# Shaping a helical minibinder against an XRE family regulator

The starting design is an 83-residue minibinder that lays its second helix across helices and loops of its target, an XRE family transcriptional regulator from Priestia.

Target sequence: MLWQEKAKTKLGKFLHKYDIPQSELHKWTNKYVSQTMISRMCVEKEYTPTTDKVNAILKALRKYVDNDVTYEDFWM

Starting design: NQQMQRLQRQADRQLIRTVSYELPQLRRELARLRRAHARARAAAAGPVGRLRVALLRQSVKITEYRIERRQRKQRRARQRQQQ

Folding the sequences together gives this model.
């Protein structure tokens, strides 16, 4: 298995499966979470984002994807 | 404990009812988006047309996700009710 396939997080796999570019998610957070930060969240399984960044991502996903999204969908 | 189990069963019943109400609405929305996407593809000209097609495709996929997620949660809740 290539490192790229094993290193991708639930968030990274989700964005890929549903054709949501990382730049779009950046915009959905009103640019609060940088594209670099989102890239790390998508690739680095060991990366632990700060609570405020996680909450900004969840708020964006609840607004633009599904109001029922939880932390456990992406960080468990 | 028995109180936590009772609360879980109540939450599962409410979830089943909520999803049963939401799924028809989402399926109608999905059908509407699929038709809009097909019309946009048929009419697409130039970069603006291609962008519109891409945005509609994304909306279709997001709506499919919403349906799938709710179906999964409903199936799990129904399985717990049968135990």
């Amino acid at each position: 298995m290539l490192w790229q396939e094993k290193a991708k997080t639930k968030l990274g796999k989700f964005l890929h499966k549903y054709d949501i570019p990382q730049s779009e998610l950046h915009k959905w957070t009103n640019k609060y979470v940088s594209q670099t930060m989102i890239s790390r969240m998508c690739v680095e399984k060991e990366y632990t984002p700060t609570t405020d960044k996680v909450n900004a991502i969840l708020k964006a996903l609840r607004k633009y994807v599904d109001n029922d999204v939880t932390y456990e969908d992406f960080w468990m | 404990n028995q109180q936590m189990q009772r609360l879980q069963r109540q939450a599962d019943r409410q979830l089943i009812r909520t999803v049963s109400y939401e799924l028809p609405q989402l399926r109608r929305e999905l059908a509407r988006l699929r038709r809009a996407h097909a019309r946009a593809r048929a009419a697409a000209a130039g970069p603006v047309g291609r962008l519109r097609v891409a945005l509609l495709r994304q909306s279709v996929k997001i709506t499919e996700y919403r349906i799938e997620r709710r179906q999964r949660k409903q199936r799990r809740a129904r399985q717990r009710q049968q135990q």

All structures and binding outcomes here are computed, and none comes from measurement.

At the centre, binder Tyr65 rests on target Phe14, Tyr18 and Val65, while binder Ile62 also meets that valine. On one flank, binder Arg57 and Lys61 pair with target Asp19. On the other, binder Arg69, Arg70 and Lys73 face an acidic patch of target Asp66, Asp68 and Asp73.

Each variant modifies the current lead, initially the starting design. All replacements are in the binder, on helix 2 unless noted.

## Variant 1

Changing arginine 66 and glutamate 68 to phenylalanine gives a large predicted loss. Arg66 normally hydrogen-bonds to the backbone of target Val65, and Glu68 to target Tyr18. Phenylalanine can make neither bond, which may explain why no reliable complex emerges.

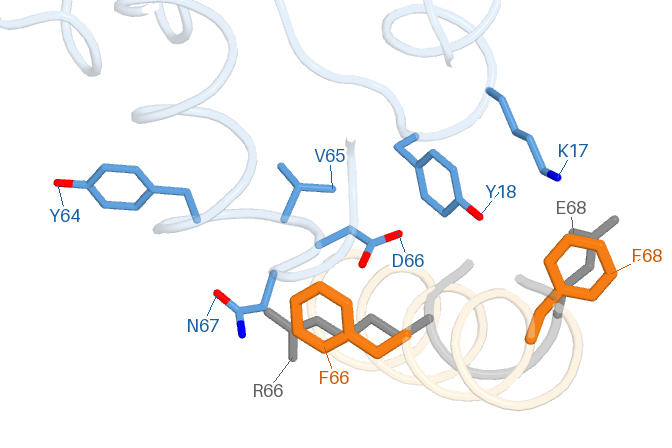
Arginine 66 and glutamate 68 to phenylalanine near target Tyr18 and Val65, with old side chains gray, new ones orange and target residues blue. The close-ups each come from a single predicted structure, whose polar contacts are dashed; some don't hold up in repeat predictions, and the text doesn't count them.

## Variant 2

With lysine 61 to threonine, arginine 66 to methionine and arginine 70 to lysine, predicted affinity falls sharply. Positive charge disappears beside target Asp19 and thins beside target Asp66, a plausible cost against acidic loops. The binder's placement becomes uncertain.

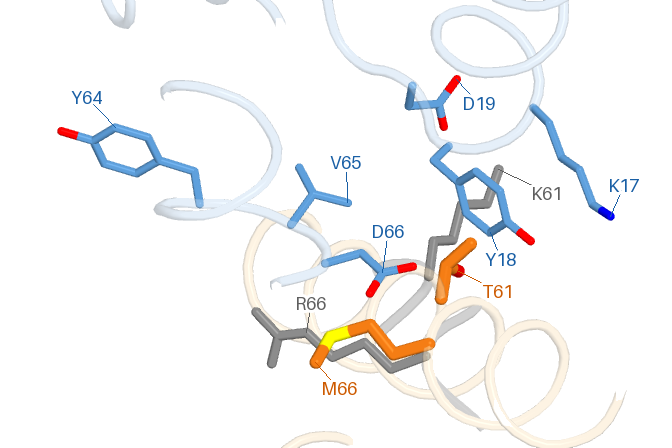
Lysine 61 to threonine and arginine 66 to methionine, near target Asp19 and Asp66.

## Variant 3

Arginine 57 to valine, glutamine 58 to alanine and tyrosine 65 to phenylalanine together underperform badly in silico. The first two remove groups that bond to target Asp19, while the third keeps the central ring. Without a dependable structure, blame cannot be assigned.

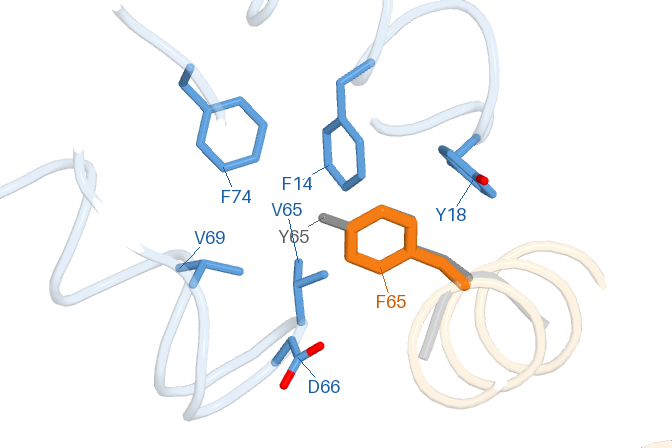
Tyrosine 65 to phenylalanine, near target Phe14, Tyr18 and Val65.

## Variant 4

Combining isoleucine 62 to alanine, glutamate 68 to glutamine and lysine 73 to arginine is expected to hurt greatly. No clear binding mode remains. Alanine probably falls short of target Val65, though the subtler changes facing target Tyr18 and Asp68 could contribute.

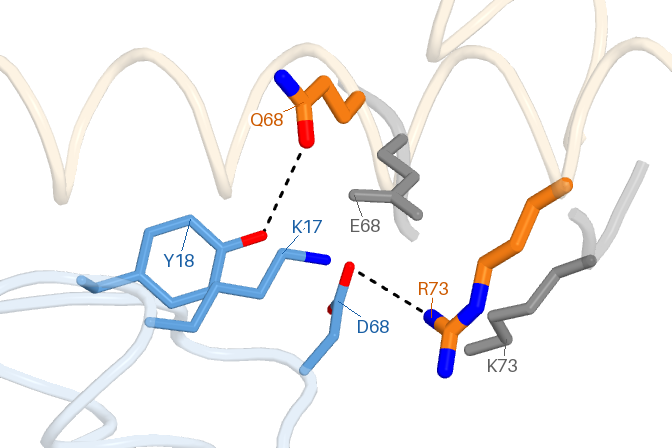
Lysine 73 to arginine and glutamate 68 to glutamine, near target Asp68 and Tyr18.

## Variant 5

Aspartate 12 to tyrosine, on helix 1, with glutamine 58 to arginine comes out ahead in the prediction. Position 12 has no lasting target contact before or after. Position 58 exchanges a hydrogen bond to the backbone of target Asp19 for glancing contacts around target Pro21 and Glu24. A more positive binder may suit this acidic surface, but the contacts offer no clear explanation. Both replacements enter the current lead.

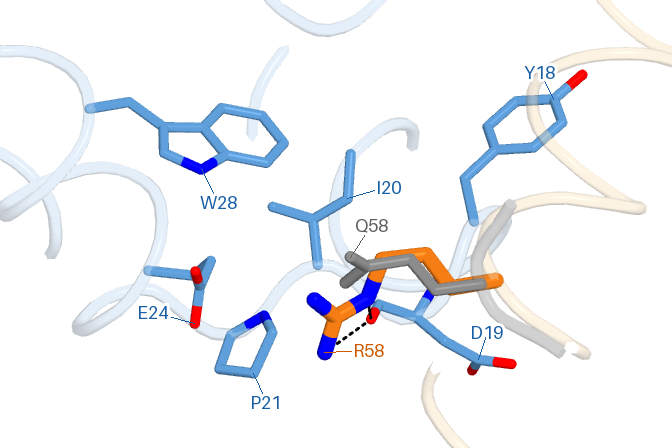
Glutamine 58 to arginine, near target Asp19, Pro21 and Glu24.

## Variant 6

Alanine 11 to arginine, on helix 1, with serine 59 to alanine and tyrosine 65 to phenylalanine leaves the prediction about level. Positions 11 and 59 do not engage the target. Binder Phe65 keeps the ring's packing and adds target Val69, while binder Lys61 loses its salt bridge to target Asp19. The current lead stays.

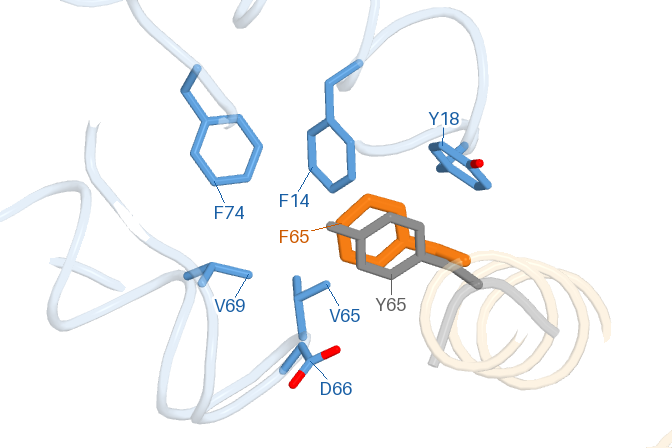
Tyrosine 65 to phenylalanine, near target Phe14, Tyr18 and Val69.

## Variant 7

Predicted affinity falls with arginine 57 to methionine and lysine 73 to arginine. Met57 gives up the salt bridge to target Asp19. Arg73 still pairs with target Asp68 but no longer lies snugly against it, and binder Tyr65 loses touch with target Asp66. Any of these could matter.

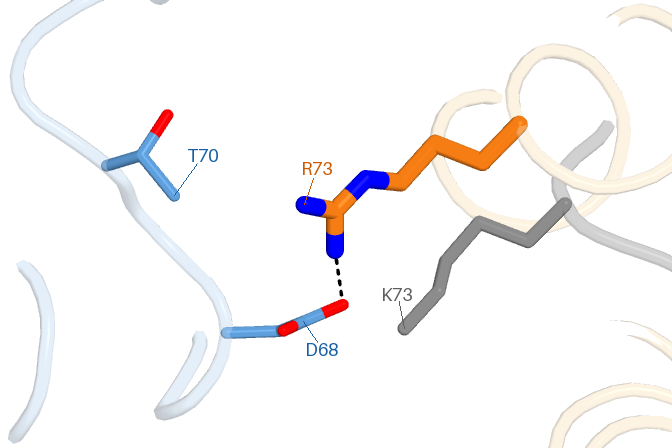
Lysine 73 to arginine, near target Asp68 and Thr70.

## Variant 8

Lysine 61 to arginine, arginine 66 to lysine and arginine 69 to tyrosine come out far behind in the prediction. Tyrosine cannot keep Arg69's salt bridges to target Asp68 and Asp73, and lysine lacks the broad guanidinium group of binder Arg66. The modelled complex is too uncertain to separate these effects.

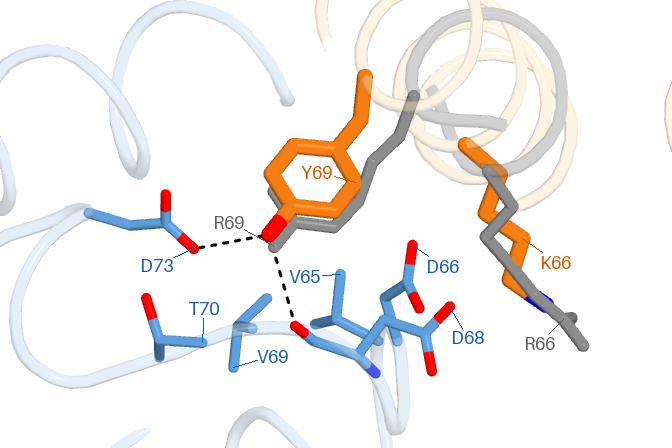
Arginine 69 to tyrosine and arginine 66 to lysine, near target Asp66, Asp68 and Asp73.

## Variant 9

A steep predicted loss follows glutamate 68 to glycine and arginine 70 to glutamate. Binder Glu68 only grazes target Tyr18, but glycine tends to destabilize helices. Glu70 probably repels target Asp66, the arginine's partner. The binder finds no convincing position.

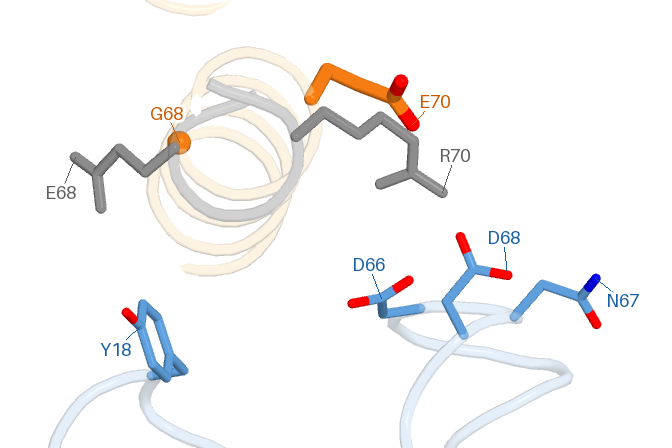
Arginine 70 to glutamate and glutamate 68 to glycine, near target Asp66 and Tyr18.

## Variant 10

Isoleucine 62 to threonine with arginine 70 to glutamate underperforms severely in silico. The same charge reversal now accompanies a smaller, more polar neighbour for target Val65. Either could account for the lack of a credible complex.

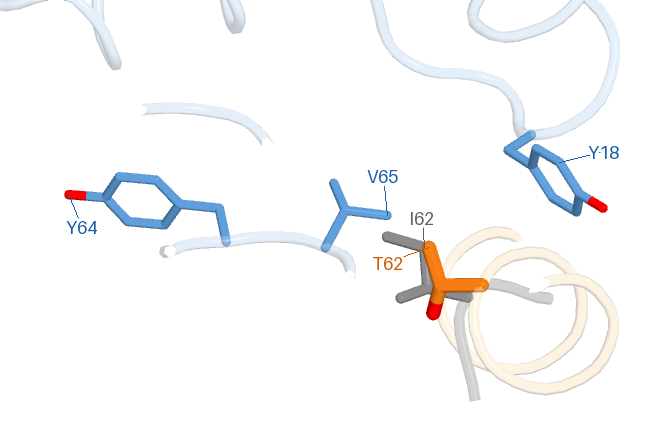
Isoleucine 62 to threonine, near target Tyr64 and Val65.

## Variant 11

Changing lysine 61 to threonine and arginine 69 to glutamate is expected to hurt badly. Threonine cannot form a salt bridge with target Asp19, and glutamate would face like charges at target Asp68 and Asp73. Both flanks probably suffer, although the placement is unreliable.

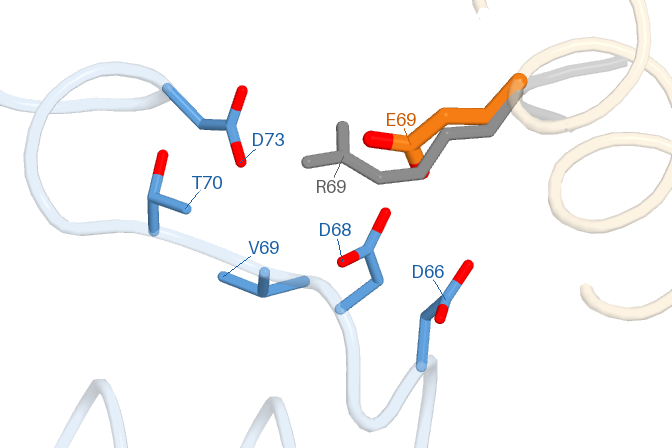
Arginine 69 to glutamate, laid onto the earlier design's pose near target Asp68 and Asp73.

## Variant 12

Arginine 57 to lysine, lysine 61 to arginine and lysine 73 to methionine leave predicted affinity essentially unchanged. The swapped basic residues still pair with target Asp19, suggesting either serves there. Target Asp68 loses its salt bridges to binder positions 69 and 73, pairs with binder Arg70 instead, and lies near the like-charged binder Glu22. Nothing is carried forward.

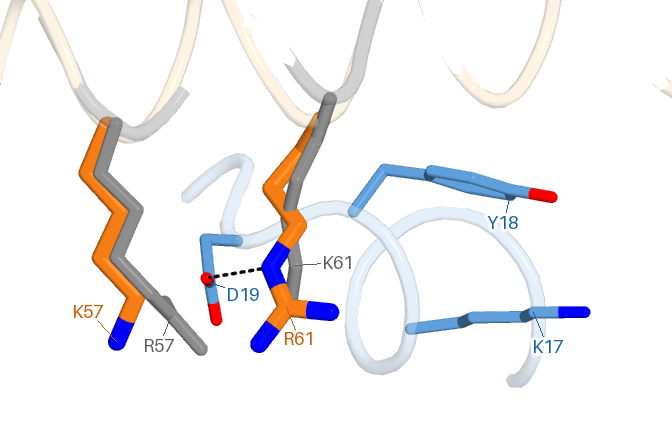
Lysine 61 to arginine and arginine 57 to lysine, near target Asp19.

## Variant 13

With arginine 69 to histidine and arginine 70 to lysine, the design comes out far behind in the prediction. Shorter, mostly neutral histidine is unlikely to sustain salt bridges to target Asp68 and Asp73, while lysine may meet target Asp66 differently. No trustworthy structure confirms either idea.

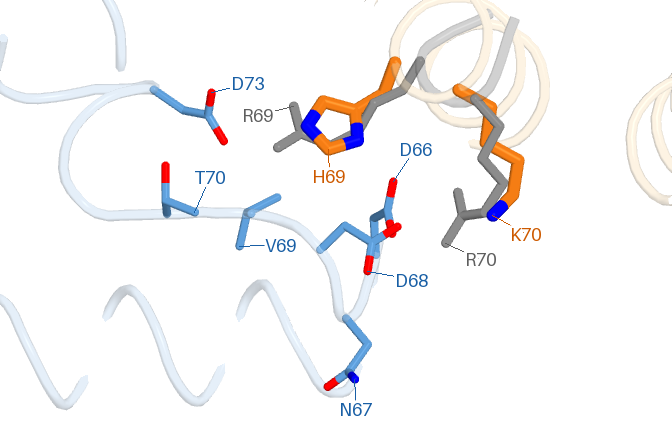
Arginine 69 to histidine and arginine 70 to lysine, near target Asp66, Asp68 and Asp73.

## Variant 14

Predicted affinity falls steeply with isoleucine 62 to tyrosine, tyrosine 65 to asparagine and arginine 69 to isoleucine. These put bulk beside target Val65, remove the ring against target Phe14 and Tyr18, and leave position 69 unable to bond with the acidic patch. No well-defined interface survives.

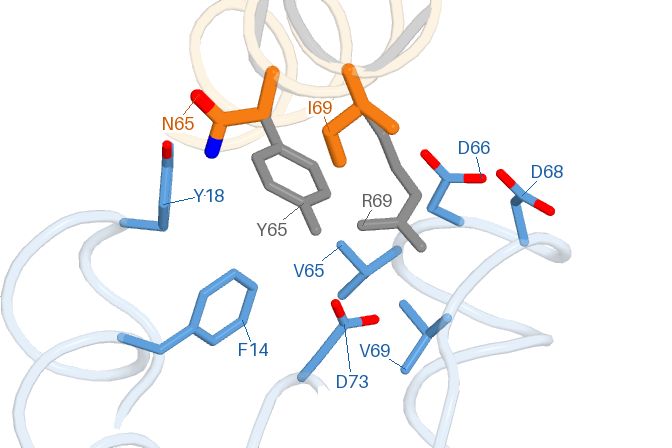
Tyrosine 65 to asparagine and arginine 69 to isoleucine, laid onto the earlier design's pose near target Tyr18 and Asp73.

## Variant 15

Glutamine 8 to arginine and arginine 9 to glutamine, on helix 1, plus tyrosine 65 to phenylalanine make little predicted difference. The helix 1 positions form no persistent target contacts. Phe65 again extends its packing to target Val69, so the hydroxyl seems dispensable. The current lead stands.

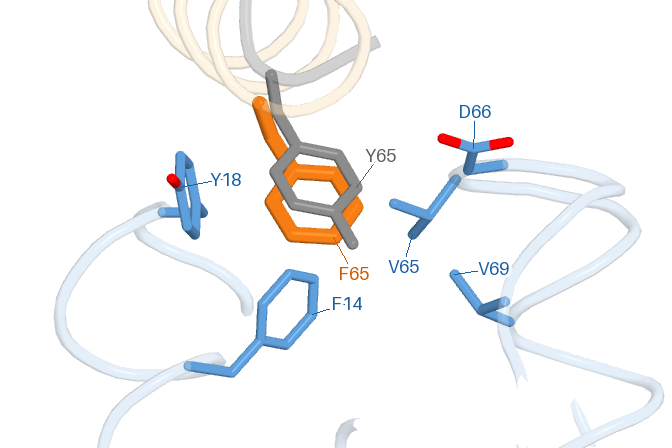
Tyrosine 65 to phenylalanine, near target Phe14, Val65 and Val69.

## Variant 16

Arginine 57 to valine, tyrosine 65 to phenylalanine and arginine 69 to tyrosine bring a large predicted gain, and all three enter the current lead.

Tyr69 keeps arginine's hydrogen bond to the backbone of target Asp68. Though uncharged, it lies against target Asp68, Val69 and Asp73 and hydrogen-bonds to the last. Binder Phe65 also reaches target Val69, so the rings, a helical turn apart, plausibly form a continuous packing surface. Val57 releases target Asp19, and binder Arg70 replaces binder Lys73 in pairing with target Asp68.

No replacement earns sole credit. Their success here does shift suspicion toward binder Ala58 in variant 3 and binder Lys66 in variant 8.

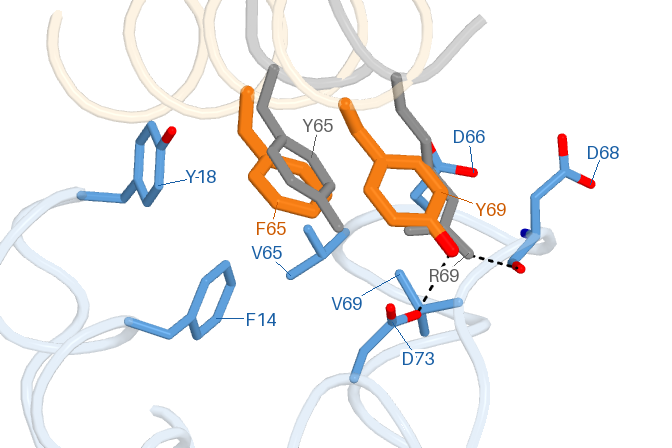
Tyrosine 65 to phenylalanine and arginine 69 to tyrosine, near target Phe14, Val69 and Asp73.

## Variant 17

Glutamate 22 to asparagine, on helix 1, with tyrosine 69 to arginine underperforms in silico. Asn22 removes a like charge near target Asp68, Arg69 forms salt bridges across the acidic patch, and binder Tyr12 reaches target Glu24, Trp28 and Tyr64. However, binder Phe65 leaves target Val69, and binder Glu68 and Arg70 lose salt bridges to target Lys17 and Asp68, respectively. The arrangement around the paired rings seems worth more than the new contacts.

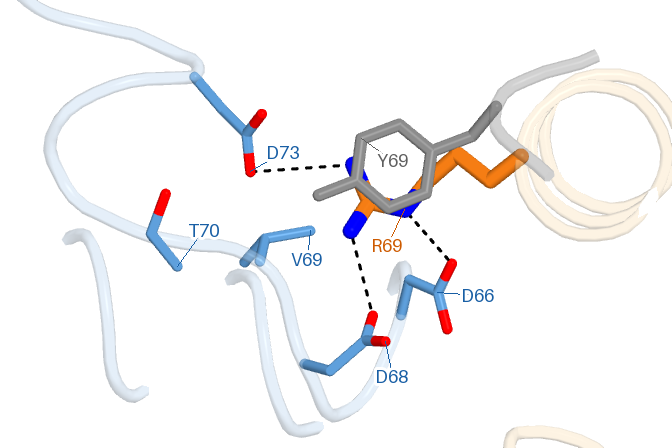
Tyrosine 69 to arginine, near target Asp66, Asp68 and Asp73.

## Variant 18

Isoleucine 62 to leucine, glutamate 68 to arginine and tyrosine 69 to glutamate produce a heavy predicted loss. Arg68 would confront target Lys17, and Glu69 the target's acidic patch, while leucine alters the fit against target Val65. Repulsion is a likely cause, though the binder has no settled position.

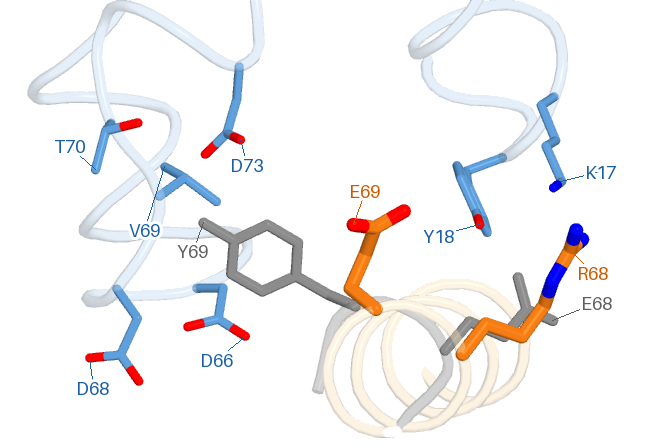
Tyrosine 69 to glutamate and glutamate 68 to arginine, laid onto the earlier design's pose near target Lys17, Asp68 and Asp73.

## What this target wants from a binder

Variant 16 is the best design, far ahead of the start in the prediction and with a confidently modelled interface. Its new residues are Tyr12, Val57, Arg58, Phe65 and Tyr69.

Final design: NQQMQRLQRQAYRQLIRTVSYELPQLRRELARLRRAHARARAAAAGPVGRLRVALLVRSVKITEFRIEYRQRKQRRARQRQQQ

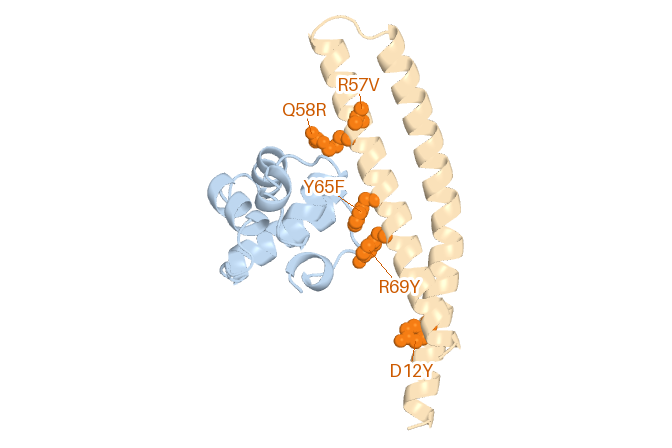
The final complex, with the target pale blue, the binder pale orange and side chains that differ from the start as orange spheres.

The predictions favor a helix with an aromatic centre. Binder position 65 suits phenylalanine or tyrosine against target Phe14, Tyr18 and Val65, supported by binder Ile62. Alongside binder Phe65, position 69 does best as tyrosine, which combines packing with hydrogen bonds.

Around this centre they favor complementary charges: binder Arg58 for target Glu24, lysine or arginine at binder position 61 for target Asp19, binder Glu68 for target Lys17, and binder Arg66 and Arg70 along the loop bearing target Asp66 and Asp68. Salt bridges from binder positions 57 and 73 appear dispensable in some combinations.

The predictions disfavor acidic residues at binder positions 69 and 70, and loss of the central ring. Every variant altering binder Ile62, Arg66, Glu68 or Arg70 also falls far behind, so these are prudent to keep, although none is tested alone.